A protein surface made largely of β-strands poses a double chemical problem: a partner must satisfy polar backbone groups that would otherwise bond to water, while also fitting the greasy and charged side chains around them. Here that surface belongs to a P-II family nitrogen regulator from Enterococcus, and the partner is an 81-residue minibinder.

Target sequence: MEKKVVEILRLTIITSRRKKDRLLSLLTRYNVHILTANYATGTVNANFLEELIGLIPEEEKIMMNCLIKKNQKAEIFQALRQDFHFDQPNTGIAFTAKVDQVIF

Starting binder sequence: MEKLKNILKELFPEAKYVDDDESDKFKTVHYVTLKLIEKTKDRKLFELTVYRAIEDKKTGKIRIDVNKFIVEGKESDLRLN

All structures and effects on binding are computed estimates, and none has been tested by experiment. Each design makes replacements in the incumbent, the best binder so far, and is compared with it.

## Design 1: positions 54 and 70

What happens with phenylalanine in place of Ile54 and threonine in place of Ile70? Binder Ile54 has no steady target contact, while Ile70, on the fourth strand, pairs its backbone with target Thr41.

Result: Predicted affinity is about the same, and the starting binder remains the incumbent. Phe54 finds no steady partner, and Thr70 keeps the pairing. Elsewhere, binder Arg52 and Leu80 gain packing on target Ile93 and Phe95, respectively, while binder Lys68 loses its backbone bond to target Thr43. These shifts may offset each other.

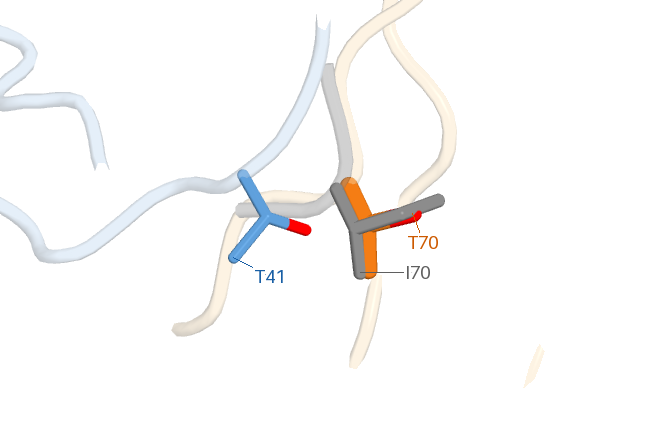
Threonine in place of Ile70 beside target Thr41, with the old side chain gray, the new one orange and the target blue. Each close-up shows one of several predicted models, with close polar atoms joined by dashes; the text follows the consensus of the predictions, so the two can differ.

## Design 2: position 70

How does threonine in place of Ile70 fare alone? The isoleucine's contact is its backbone hydrogen bond with target Thr41.

Result: The design scores level with the incumbent and is not kept. The bond persists, probably because it uses only main-chain atoms and both residues are β-branched, a shape that suits strands.

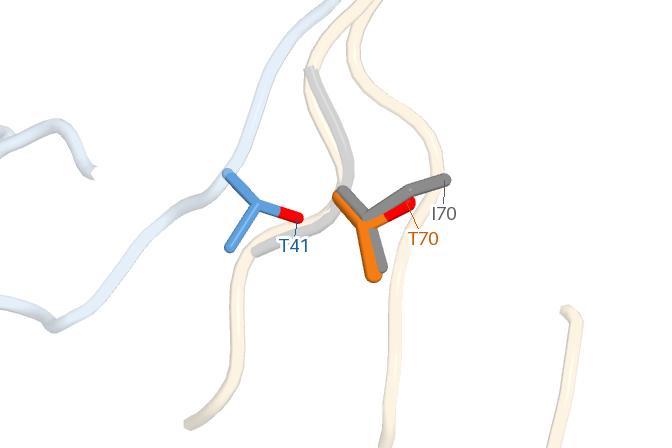
Threonine in place of Ile70, with target Thr41.

## Design 3: positions 52 and 71

Binder Arg52 hydrogen-bonds to the backbone of target Gly92, and binder Val71 rests on target Ala40 and Met63. What follows from glutamine in place of Arg52 and isoleucine in place of Val71?

Result: Predicted affinity increases, and both replacements enter the incumbent. Gln52 gives up the hydrogen bond and only grazes target Ile93, while Ile71 packs against target Asn38 and Met63. Isoleucine's extra carbon may fill this space better, though the two effects cannot be separated.

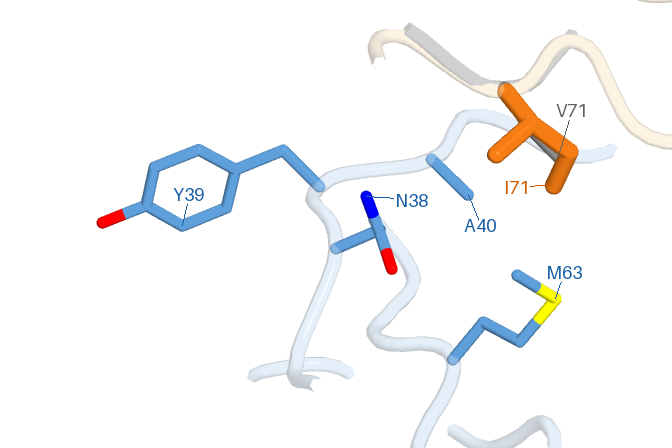
Isoleucine in place of Val71, with target Asn38, Tyr39, Ala40 and Met63.

## Design 4: positions 21 and 80

What is the effect of tyrosine in place of Asp21 and asparagine in place of Leu80? On the binder's first strand, Asp21 lies against target Phe77 and forms a salt bridge with target Arg81. Leu80, in a loop, has no steady contact.

Result: This pair comes out behind in the prediction and is dropped. Tyr21 still touches Phe77, and Asn80 finds no steady partner. The lost salt bridge, which neutral tyrosine cannot supply, is the likeliest cost.

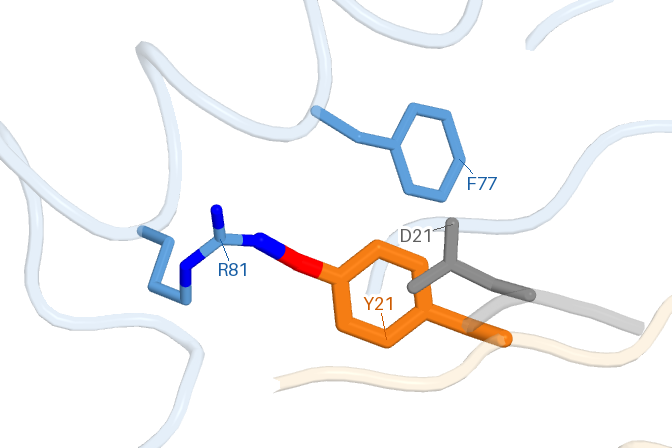
Tyrosine in place of Asp21, with target Phe77 and Arg81.

## Design 5: positions 19 and 23

Binder Asp19 forms a salt bridge with target Lys73, packs on target Phe95 and Thr96, and hydrogen-bonds to Thr96's side chain and backbone. Binder Ser23 leans on target Arg81. How do glutamine in place of Asp19 and aspartate in place of Ser23 compare?

Result: The modelled interaction gets much weaker, so the incumbent stays. Gln19 retains only packing on Thr96, and Asp23 hardly reaches Arg81. Binder Asp21 abandons target Phe77 and Arg81 for Lys73, which loses its bond to binder Asp20's backbone. Removing the short carboxylate at 19 plausibly unsettles this whole polar network, although Asp23 may contribute.

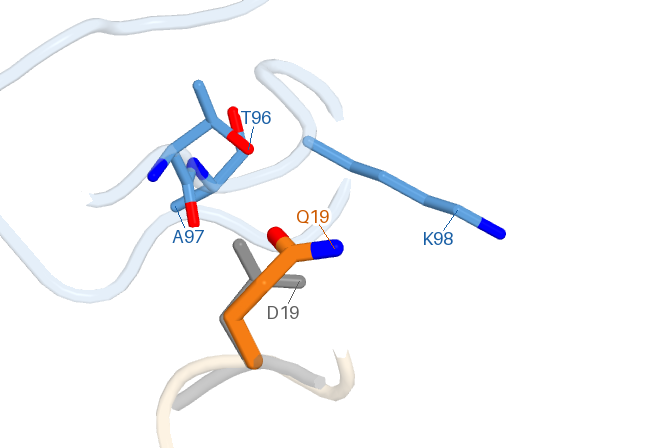
Glutamine in place of Asp19, with the old binder laid onto the new pose and target Thr96, Ala97 and Lys98 drawn.

## Design 6: position 71

Binder Ile71 sits against target Asn38 and Met63. What does leucine in place of Ile71 do?

Result: It scores below the incumbent, and isoleucine stays. Leu71 touches target Ala40 and Met63, and neighboring binder Asp72's eventual backbone partner is set aside here: the present residue, Glu72, loses its bond with target Tyr39. Leucine is the same size as isoleucine but branches farther from the backbone, so shape probably matters for holding the strands together.

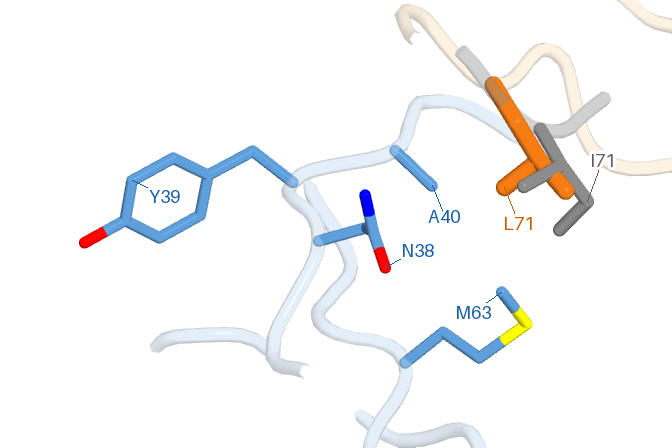
Leucine in place of Ile71, with target Asn38, Tyr39, Ala40 and Met63.

## Design 7: positions 22 and 23

What comes of serine in place of Glu22 and asparagine in place of Ser23? Binder Glu22 has no steady target contact, and Ser23 touches target Arg81.

Result: Predicted affinity decreases, and neither replacement is kept. Ser22 has no steady partner and Asn23 still meets Arg81, but binder Asp21 slips off target Phe77. A small disturbance of this turn may be responsible, though the contacts explain little.

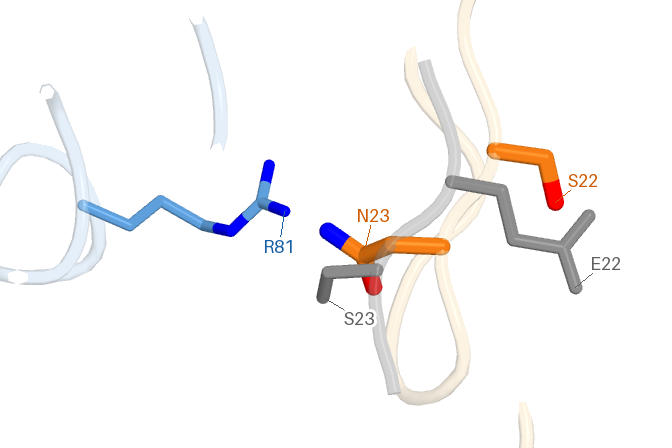
Asparagine in place of Ser23 and serine in place of Glu22, with target Arg81.

## Design 8: positions 21 and 71

Binder Asp21 engages target Phe77 and Arg81, while binder Ile71 contacts target Asn38 and Met63. Where do glutamate in place of Asp21 and valine in place of Ile71 leave the design?

Result: It falls behind in the prediction and is set aside. Glu21 keeps Phe77 but loses the salt bridge despite its negative charge, suggesting that length matters too. Val71 returns to target Ala40 and Met63. Either replacement could account for the decline.

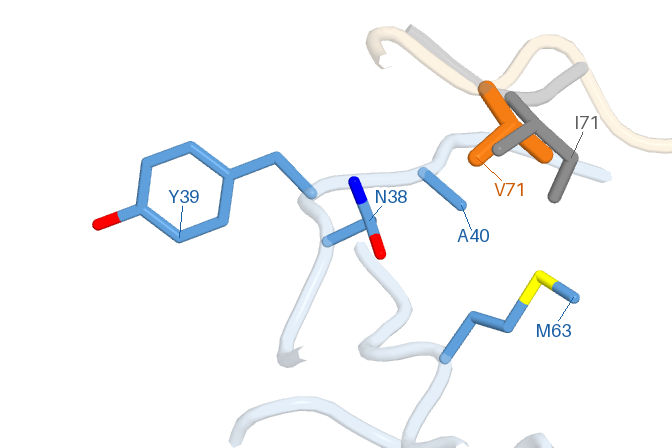
Valine in place of Ile71, with target Asn38, Tyr39, Ala40 and Met63.

## Design 9: positions 18 and 69

How does the binder respond to alanine in place of Val18 and tryptophan in place of Phe69? Val18 packs on target Phe95, and Phe69 nestles among target Ile14, Gly42, Lys61 and Ile93.

Result: The modelled interaction gets weaker, leaving the incumbent unchanged. Ala18 still touches Phe95. Trp69 keeps its predecessor's partners except Lys61, and target Ile93 trades contact with binder Asn67 for binder Gln52. The larger ring may fit awkwardly, or alanine may cover Phe95 less well.

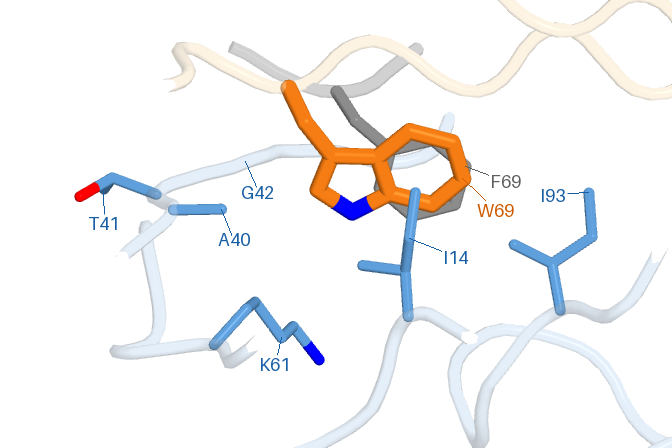
Tryptophan in place of Phe69, with target Ile14, Ala40, Thr41, Gly42, Lys61 and Ile93.

## Design 10: positions 21 and 23

Binder Asp21 and Ser23 both meet target Arg81, the aspartate through a salt bridge, and Asp21 also touches target Phe77. What happens with glutamine in place of Asp21 and tyrosine in place of Ser23?

Result: The design scores below the incumbent and is dropped. Gln21 packs on Phe77 and Tyr23 on Arg81, but the salt bridge is gone. Packing apparently does not make up for the charge pair.

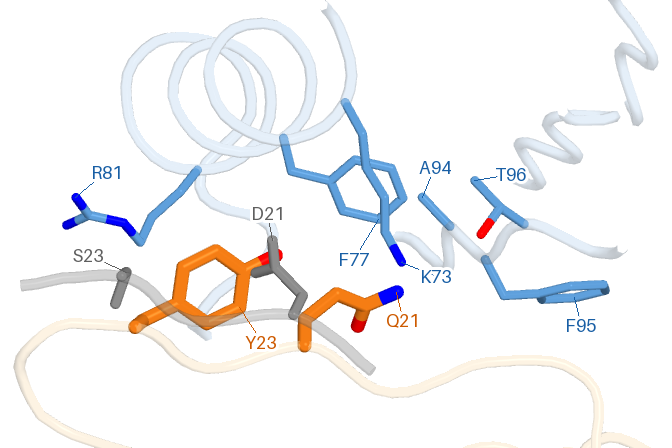
Glutamine in place of Asp21 and tyrosine in place of Ser23, with target Lys73, Phe77, Arg81, Ala94, Phe95 and Thr96.

## Design 11: position 72

What is the effect of aspartate in place of Glu72? The backbone of this fourth-strand binder residue hydrogen-bonds to target Asn38 and pairs with target Tyr39.

Result: The modelled interaction gets stronger, and Asp72 joins the incumbent. Both bonds remain, and the residue now also packs on Tyr39. With charge unchanged, the gain probably comes from the shorter side chain settling against the tyrosine.

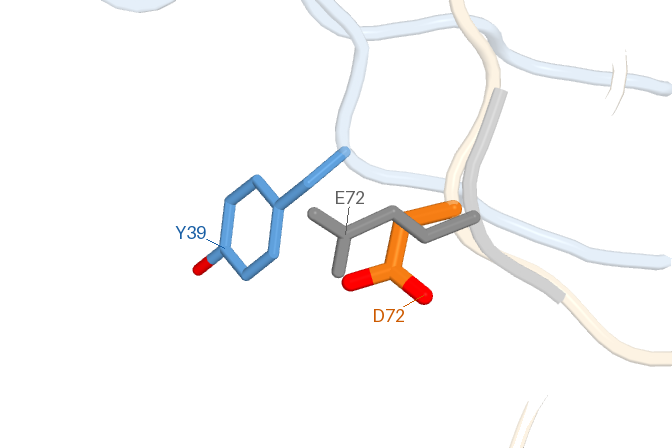
Aspartate in place of Glu72, with target Tyr39.

## Design 12: positions 76 and 77

In the incumbent, neither Ser76 nor Asp77, on the binder's fifth strand, holds a steady target contact. What do glutamate in place of Ser76 and isoleucine in place of Asp77 bring?

Result: The pair comes out ahead in the prediction, and both are carried forward. Glu76 pairs its backbone with target Ala37, while Ile77 brushes target Ile34, Leu35 and Thr36. Binder Leu78 and Leu80 gain backbone bonds with target Leu35 and His33, respectively, and Leu78 packs on target Leu24. Isoleucine favors strands more than aspartate does and may help align this segment, but neither replacement is tested alone.

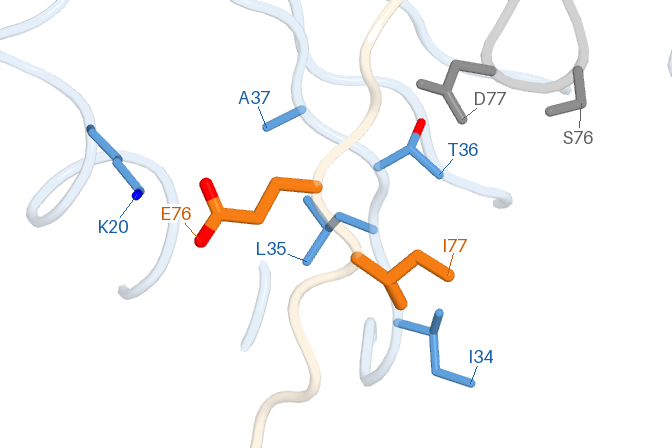
Glutamate in place of Ser76 and isoleucine in place of Asp77, with the old binder laid onto the new pose and target Lys20, Ile34, Leu35, Thr36 and Ala37 drawn.

## Design 13: positions 34 and 75

How do glutamate in place of Leu34 and arginine in place of Glu75 fare? Binder Leu34 touches target Phe104, and binder Glu75, in a loop, touches target Thr36.

Result: Predicted affinity is essentially unchanged, and the incumbent stands. Both contacts survive, although Arg75 brings its positive charge near target Arg10. The carbon stems of the new side chains may provide enough packing.

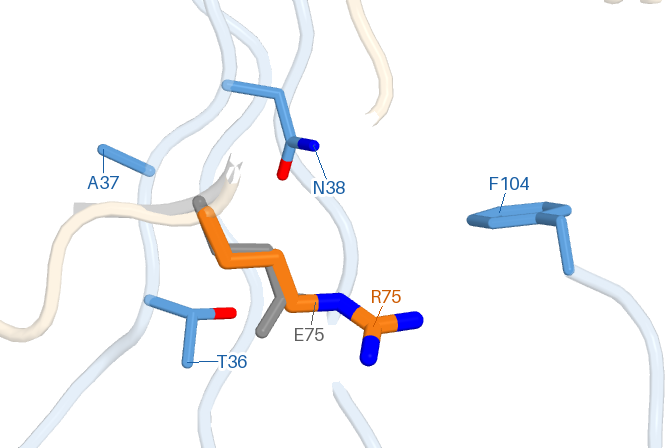
Arginine in place of Glu75, with target Thr36, Ala37, Asn38 and Phe104.

## Design 14: position 76

Binder Glu76 pairs its backbone with target Ala37. What follows from tyrosine in place of Glu76?

Result: The design scores far below the incumbent and is discarded. The prediction cannot place it reliably on the target, so no new contacts can be trusted. Tyrosine could in principle make the same backbone bond; its bulk or the lost charge may matter, but the cause is unresolved.

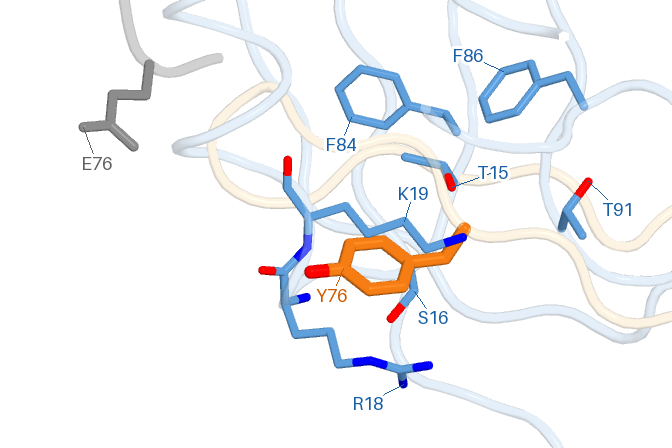
Tyrosine in place of Glu76, with the variant laid onto the earlier design's pose and target Thr15, Ser16, Arg18, Lys19, Phe84, Phe86 and Thr91 drawn.

## Design 15: positions 19 and 80

What happens with serine in place of Asp19 and phenylalanine in place of Leu80? Binder Asp19 engages target Lys73, Phe95 and Thr96. Binder Leu80 now packs on target Leu24 and His33 and pairs with His33's backbone.

Result: Predicted affinity decreases sharply, and neither replacement is kept. The binder shifts on the target. Ser19 holds only the hydrogen bond to Thr96's backbone, while Phe80 moves to target Arg10, Thr12 and Phe95. Disrupting anchors at both ends of the interface probably outweighs this new packing.

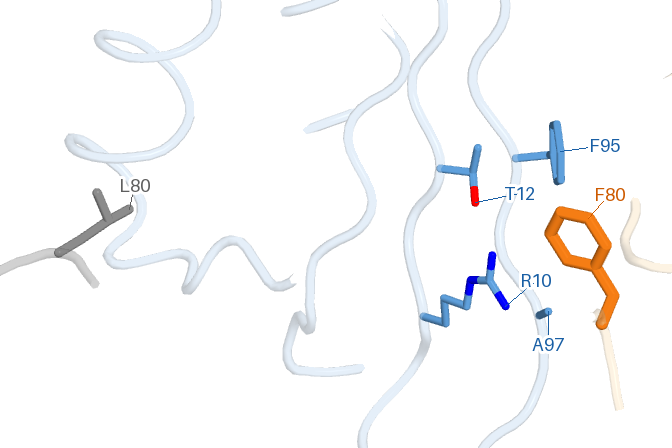
Phenylalanine in place of Leu80, with the old binder laid onto the new pose and target Arg10, Thr12, Phe95 and Ala97 drawn.

## Design 16: positions 71 and 73

Binder Ile71 packs on target Asn38 and Met63, and the binder's loop residue Gly73 just grazes Asn38. What comes of glutamate in place of Ile71 and threonine in place of Gly73?

Result: This design comes out far behind in the prediction, with no dependable binding arrangement, and is dropped. Burying a charge against methionine could be costly, and threonine may resist a bend that glycine allows. Both explanations are conjecture.

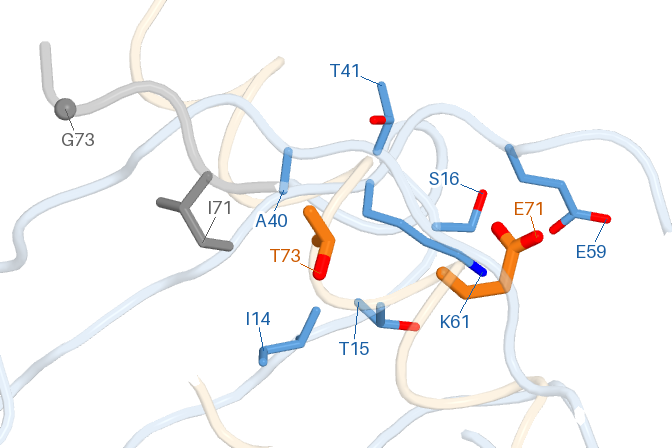
Glutamate in place of Ile71 and threonine in place of Gly73, with the variant laid onto the earlier design's pose and target Ile14, Thr15, Ser16, Ala40, Thr41, Glu59 and Lys61 drawn.

## Design 17: positions 21 and 69

How do tryptophan in place of Asp21 and isoleucine in place of Phe69 compare? Binder Asp21 contacts target Phe77 and Arg81, and binder Phe69 contacts target Ile14, Gly42, Lys61 and Ile93.

Result: The modelled interaction gets weaker, and the incumbent remains. Trp21 packs on Phe77 and Arg81 without a salt bridge, and Ile69 reaches only Ile14. Binder Ile64 and Asp65 gain contacts with target Phe48 and Ala46, respectively, apparently too little to offset the lost charge pair and emptier pocket.

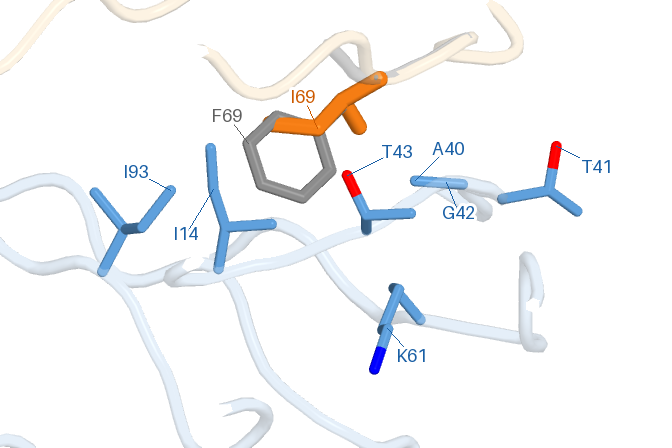
Isoleucine in place of Phe69, with target Ile14, Ala40, Thr41, Gly42, Thr43, Lys61 and Ile93.

## What the target wants

The best binder overall is design 12, carrying Gln52, Ile71, Asp72, Glu76 and Ile77. It scores far above the starting binder, and its interface is predicted with confidence.

Final binder sequence: MEKLKNILKELFPEAKYVDDDESDKFKTVHYVTLKLIEKTKDRKLFELTVYQAIEDKKTGKIRIDVNKFIIDGKEEILRLN

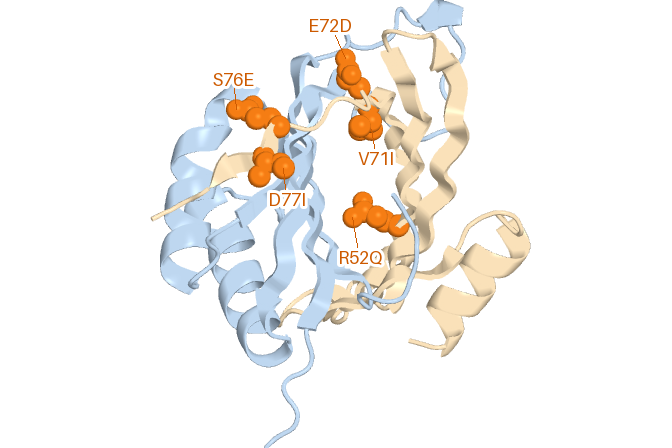
The final complex, with the target pale blue, the binder pale orange and side chains that differ from the start as orange spheres.

The predictions favor extended backbone pairing: binder residues 68, 70 and 72 with target Thr43, Thr41 and Tyr39, continued by binder 76, 78 and 80 with target Ala37, Leu35 and His33. Along this edge they favor phenylalanine at 69, β-branched isoleucine at 71 against target Met63, a short aspartate at 72, and glutamate with isoleucine at 76 and 77. Binder Leu78 and Leu80 cover target Leu24, while binder Val18, Val32 and Val50 supply hydrophobic packing on target Phe95.

On the binder's first strand, the predictions favor aspartates at 19 and 21, facing target Lys73 and Arg81. Every design that replaces either scores lower, though each also carries another replacement. Binder positions 34, 54, 70 and 75 appear more tolerant. The modelled results argue against leucine at 71 and tyrosine at 76 and, less directly, against resizing Phe69, putting a charge at 71, or trading the salt bridges for aromatic bulk.